# Designing a minibinder against an L,D-transpeptidase domain

The target is an L,D-TPase catalytic domain-containing protein from Pseudomonadota.

Target sequence: MIHIDLSKQILTLKQDHKIIKIYQVSTGSNGPGECNGSGCTPRGKHRIRLLIGAECPINTVFVERRPTGEIYNAQLAQDFPNRDWILTRIIWLTGLESGKNRGSNVDTLRRFIYIHGTPEIYPLGIPASHGCIRMHNQDLLDLFGQVQNGTEVNIEE

Starting binder: QNDFAGYPLLEQLEIQLEIVETAVALLEYMLRLLEREAAAGASSGSEGLTPEQRQARMRAIRRALRTLRRMIRDLRRQIREVRAAQ

Predicted starting complex, target first:
Amino acid sequence: MIHIDLSKQILTLKQDHKIIKIYQVSTGSNGPGECNGSGCTPRGKHRIRLLIGAECPINTVFVERRPTGEIYNAQLAQDFPNRDWILTRIIWLTGLESGKNRGSNVDTLRRFIYIHGTPEIYPLGIPASHGCIRMHNQDLLDLFGQVQNGTEVNIEE
Amino acid sequence: QNDFAGYPLLEQLEIQLEIVETAVALLEYMLRLLEREAAAGASSGSEGLTPEQRQARMRAIRRALRTLRRMIRDLRRQIREVRAAQ
Repeated sequence: MIHIDLSKQILTLKQDHKIIKIYQVSTGSNGPGECNGSGCTPRGKHRIRLLIGAECPINTVFVERRPTGEIYNAQLAQDFPNRDWILTRIIWLTGLESGKNRGSNVDTLRRFIYIHGTPEIYPLGIPASHGCIRMHNQDLLDLFGQVQNGTEVNIEE
Repeated sequence: QNDFAGYPLLEQLEIQLEIVETAVALLEYMLRLLEREAAAGASSGSEGLTPEQRQARMRAIRRALRTLRRMIRDLRRQIREVRAAQ
């Protein structure tokens, strides 16, 4: 089970009610919220709908859940300084609470809310995304190897 | 319960299509990586595969792609039919 604390900007992996590991994250810059287009990170009960990017090299660049063929590096970052980097893996989330984070204009899945990699030079621990949960790539690889489709993800403020 | 409980039929089909299209794109990307390794004559590539293991994996990916591409055509047909009925 994954627990994301929006106030502390941490992600906790738990198994059998034991803390396995705590990771630093950065979430939506507009804070907690469920509405489409808000730039907020949705709260409540979720689960992993699809794990994307198994066996891809670290720093694989994704656009619209698809690898572009690019590998993130310093030159690419200089060429595209304002690009929203989605790197390495994508953990695509779905909401479990109808009317709160599932359905209509409050649908985590249809908002394309991910846990994903970000450049190592980007600071974590402060909300900076458009709603997704950013991790440094090595932490993301470590997490990705310990979860599966259907793993519970609870997001709380 | 199923992953689509509470979605209207059209939204269920659209979500399914997005998932299958994502899977196809990932498998096509992996196939291209394996093809590049094979063309380079690597005795072992990424993941440490032997040439025989690499070819077996490439064949498995191609089989999966045929199935998934058929699913995409069927989903697109169903979406067209549902939209035309509205």

Every structure and every effect on binding described here comes from computation, not experiment.

## Helix 1 beside target R65 and W92

The first trial is A5E/E18K. The backbone of A5, in the binder's N-terminal loop, hydrogen-bonds to target R102, while E18 on helix 1 forms a salt bridge with target R65 and rests against W92. In this model, the pair appears to weaken binding. No reliable pose emerges, plausibly because lysine puts a positive charge beside an arginine. The starting binder remains the working design.

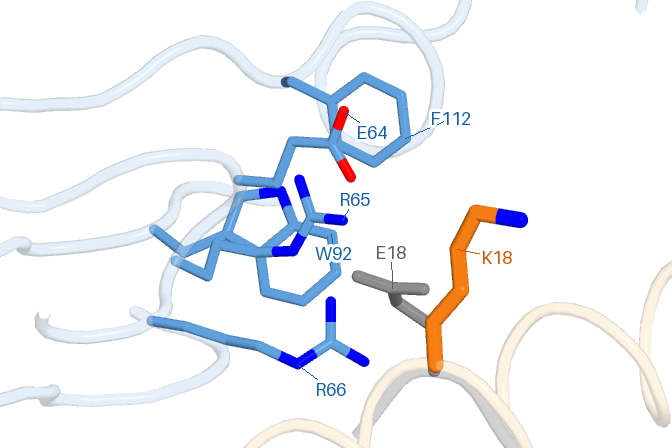
E18K near target R65, R66 and W92, with the old side chain in gray, the new one in orange and target residues in blue. These views use one predicted model apiece and draw its polar contacts as dashes; the discussion ignores those that don't recur across predictions.

Next comes E18D/I19R, which changes that same glutamate and an isoleucine lying against target R49 and W92. This combination tends to worsen predicted binding, and its placement is uncertain. Aspartate may be too short to reach R65, and the new arginine may be repelled by R49.

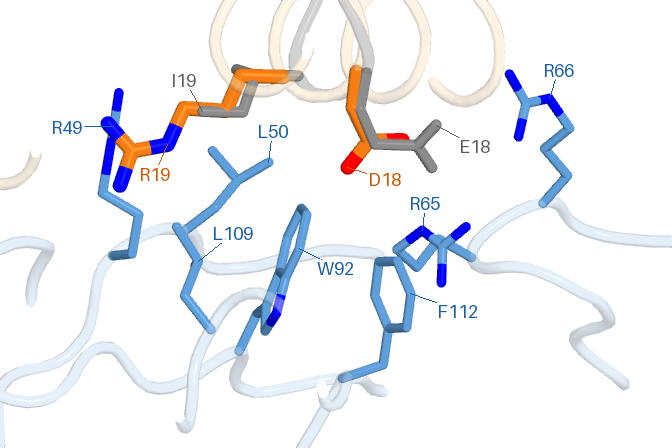
E18D/I19R laid onto the earlier pose, near target R49, R65 and W92.

E18V/E21L alters E18 along with binder E21, which only grazes target R66. The predicted outcome is a loss of affinity, again without a dependable pose. Removing acids from beside target arginines is a likely cause.

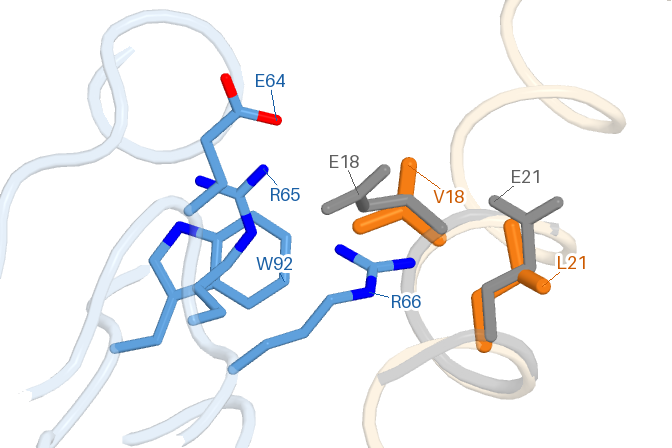
E18V/E21L laid onto the earlier pose, near target R65, R66 and W92.

## The N-terminal loop and the middle of helix 1

Y7N/A25L changes a loop tyrosine that lies against target R102 and D107, hydrogen-bonding to the latter, and a helix 1 alanine touching target R66. Modelled binding is diminished, and the binder finds no clear position. Asparagine probably cannot replace the ring's surface and reach, though leucine may share the blame.

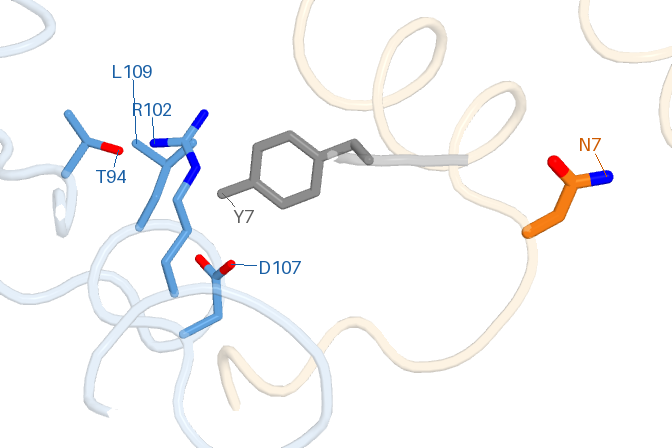
Y7N laid onto the earlier pose, near target R102, D107 and L109.

In D3H/A5Q, both original residues make backbone hydrogen bonds to target R102, and D3 also forms salt bridges with target R47 and R49. The mutations seem to hurt predicted binding. The pose is unresolved, but losing a negative charge beside those arginines would be a reasonable explanation.

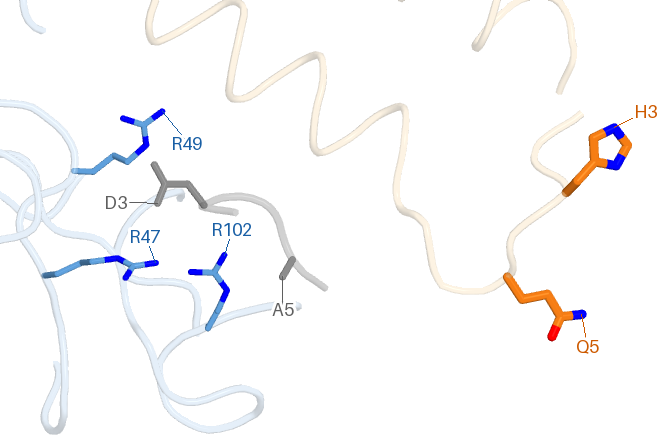
D3H/A5Q laid onto the earlier pose, near target R47, R49 and R102.

We try F4D/T22R next. Binder F4 brushes target R49 and R102, and T22 sits against target I52 and R65. Binding drops, per the model, with no trustworthy pose. An arginine at 22 may be too bulky and too positive for that spot.

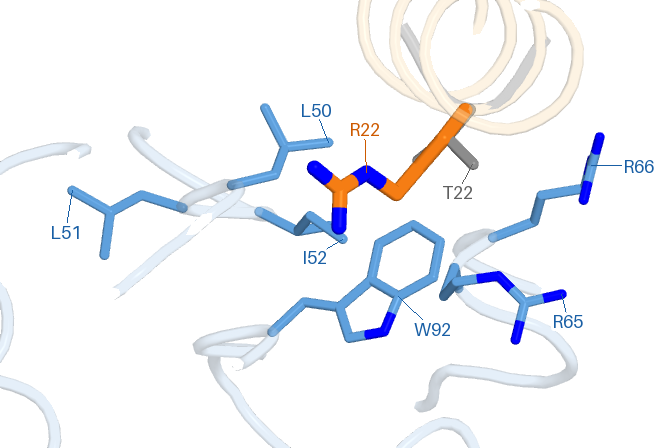
T22R laid onto the earlier pose, near target L50, I52, R65 and W92.

Y7L/E47G replaces the tyrosine at target R102 and D107, plus a binder loop glutamate close to the like-charged target E55. In the model, this appears to leave a poorer binder that cannot be placed with confidence. Any relief of repulsion may be outweighed by losing the tyrosine's hydrogen bond.

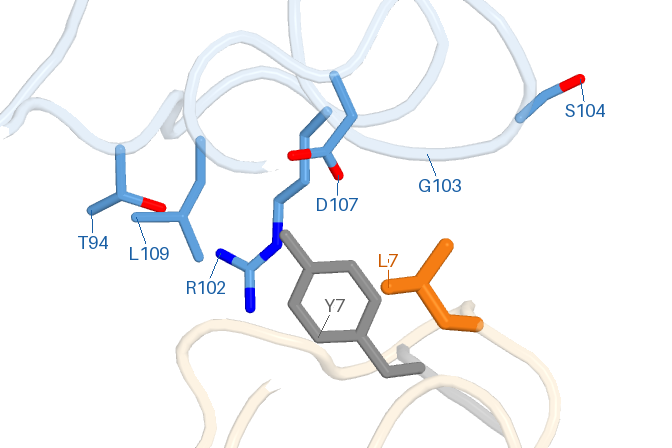
Y7L near target R102, D107 and L109.

Consider F4D/A25W, which revisits the loosely engaged F4 and the alanine touching target R66. The pair tends to improve predicted binding and becomes the working design. D4 forms a salt bridge with target R49, although binder D3 loses its own, and W25 lies against R66. An acid plausibly suits this basic patch, which casts suspicion on T22R in the earlier pairing.

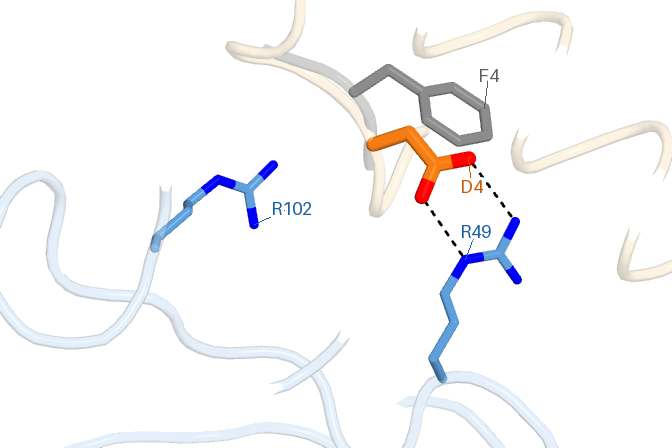
F4D near target R49 and R102.

## Helix 1 along target L50 to P67

I19M/Y29D changes I19, now against target R49, L50 and W92, and Y29, which covers target C56, P67 and G69. The predicted outcome is a large loss of affinity, and no convincing pose remains. Trading an aromatic ring for a small charge on this fairly nonpolar surface is the likelier cause, though methionine is not tested alone.

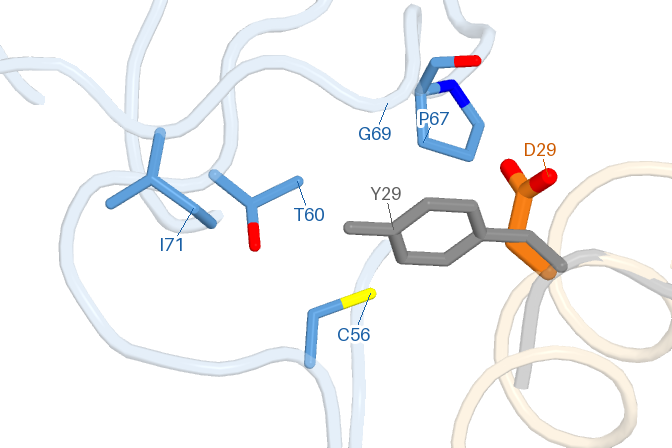
Y29D laid onto the earlier pose, near target C56, P67 and G69.

Now take T22I/L33R. At this point T22 contacts target L50 and I52, and L33 touches target P57. Modelled binding is greatly enhanced, and both mutations join the working design. I22 keeps the threonine's contacts and adds target R65, while R33 stays against P57. Binder E18 and E21 gain salt bridges to target R66, though I19 slips off W92. Replacing a hydroxyl with hydrocarbon probably suits the greasy patch around L50 and I52, but the credit is shared.

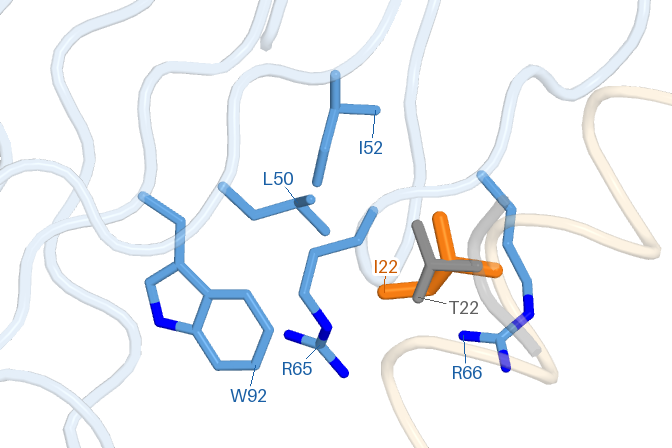
T22I near target L50, I52, R65 and W92.

D4N/L26E alters the aspartate paired with target R49 and a leucine nestled against target I52 and P67. It seems to hurt predicted binding badly. N4 loses the salt bridge and only skims target R102. E26 still touches I52 and hydrogen-bonds to the backbone of target G53, but leaves P67. That bond probably cannot repay both a lost ion pair and a charge placed among nonpolar groups.

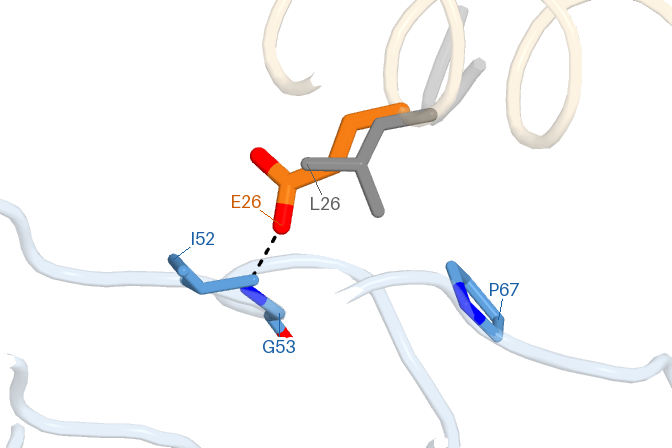
L26E near target I52, G53 and P67.

## Around target R66 and D107

We try Y7L/E18D/E21K. Y7 now touches target L109 as well as R102 and D107, E18 pairs with target R65 and R66, and E21 pairs with R66. Binding falls sharply, per the model. L7 keeps only R102, D18 has no lasting contact, and K21 merely brushes R66. The behaviour of D18 suggests that reach matters as well as charge.

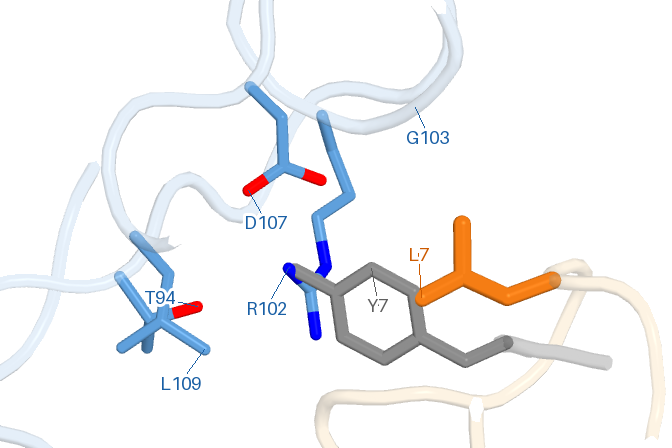
Y7L near target R102, D107 and L109.

In W25A/E37A/S44T, the tryptophan lies against target R66 and P67 and hydrogen-bonds to the P67 backbone, while binder E37 and S44 have no persistent contacts. In this model, the trio appears to strengthen binding, and it becomes the working design. A25 touches only R66, and A37 and T44 stay clear of the target. The contacts don't explain the gain, but the large ring appears dispensable.

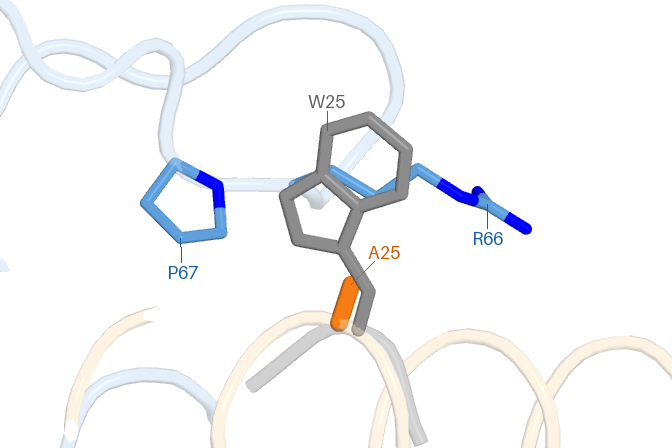
W25A near target R66 and P67.

Consider Y7Q/R57N, which replaces the loop tyrosine and a helix 2 arginine paired with target E55. These mutations tend to worsen predicted binding. Q7 makes only glancing contact with target R102 and D107, N57 makes nothing steady, and binder A5 loses its hydrogen bond to R102. The tyrosine may help hold the loop in place, though the lost salt bridge could matter too.

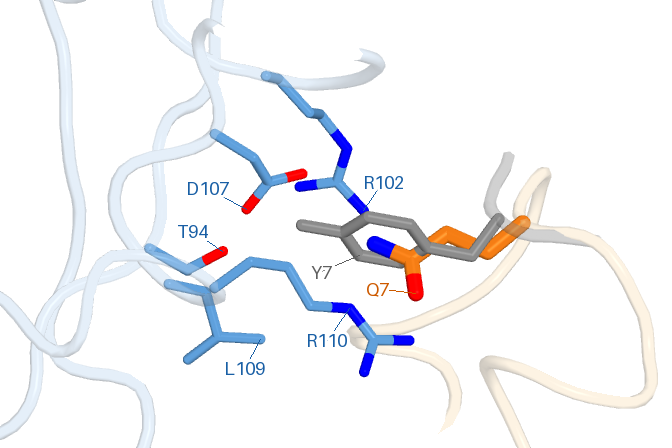
Y7Q near target R102, D107 and L109.

## The binder's N-terminal end and target R49

A5E/E52A changes the alanine whose backbone bonds to target R102 and a helix 2 glutamate with no stable contact. The predicted outcome is essentially no change in affinity, so neither is kept. E5 preserves the hydrogen bond, which needs no particular side chain, and A52 remains out of contact. This points toward E18K as the trouble in the first trial.

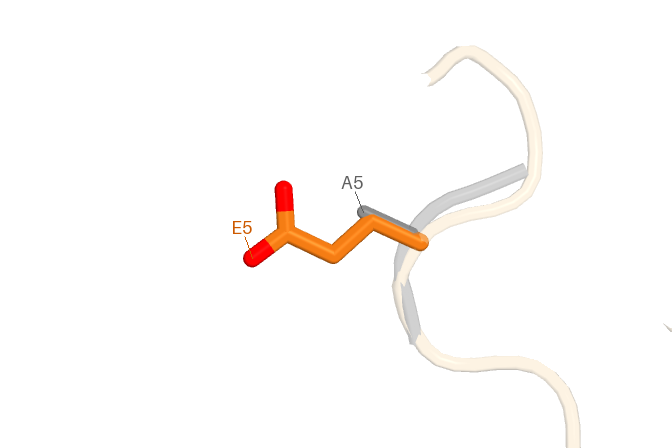
A5E, with no target residue close enough to be drawn.

E11M/I19F replaces a helix 1 glutamate paired with target R110 and the isoleucine now touching only target L50. Modelled binding is about the same, and the working design stands. F19 reaches target R49, L50 and W92, but M11 gives up the salt bridge, and binder D3, Y7 and I22 lose some contact. Gains and losses may cancel.

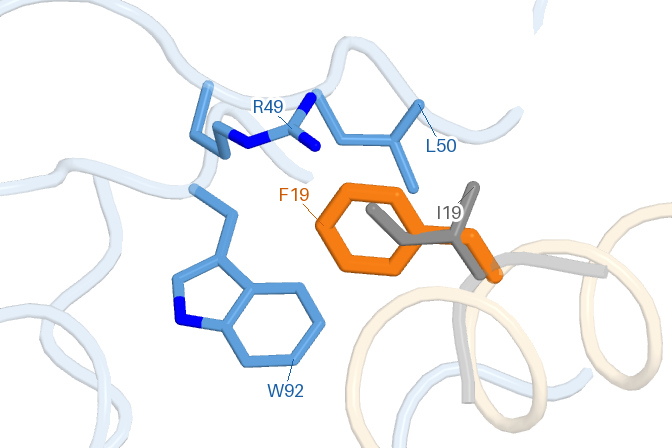
I19F near target R49, L50 and W92.

N2V/E21V changes a loop asparagine with no steady partner and the glutamate paired with target R66. The pair seems to hurt predicted binding. V2 touches target R49 and N149, but binder D3 lets go of R49, and V21 only grazes R66. The new packing probably fails to make up for the lost salt bridges.

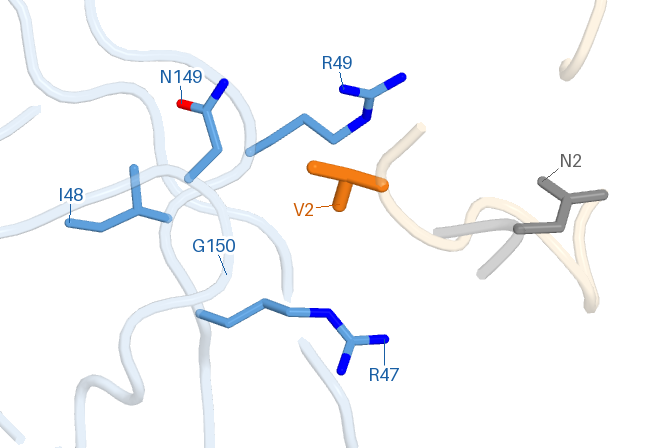
N2V near target R47, R49 and N149, with the old binder laid onto the new pose.

## What this target wants

The best design carries F4D/T22I/L33R/E37A/S44T, with position 25 back to alanine. It is predicted to bind far better than the start, with a confidently modelled interface.

Final binder: QNDDAGYPLLEQLEIQLEIVEIAVALLEYMLRRLERAAAAGASTGSEGLTPEQRQARMRAIRRALRTLRRMIRDLRRQIREVRAAQ

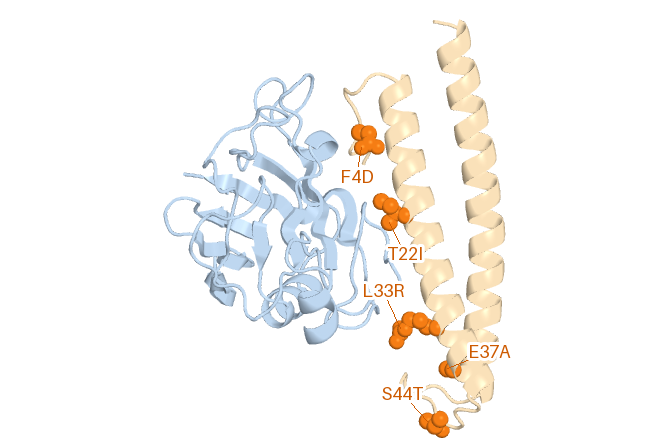
The final complex, with the target in pale blue, the binder in pale orange and side chains that differ from the start as orange spheres.

The predictions favor acids facing the target's arginines: aspartates at binder positions 3 and 4 for R47 and R49, and glutamates at 18 and 21 for R65 and R66. Binder E11 and R57 add salt bridges to target R110 and E55.

They also favor a hydrophobic stripe on helix 1, with I19 and I22 at target L50, I22 and L26 at I52, and Y29 over C56 and P67. Position 7 is best left as tyrosine, since every variant replacing it fares worse. Alanine suffices at 25, and position 5 contributes through its backbone.

Because mutations come in groups, the individual assignments are inferences. On that basis, avoid shortening E18, neutralizing or reversing the acids at 3, 4, 18 and 21, and putting charges at 19, 22, 26 or 29.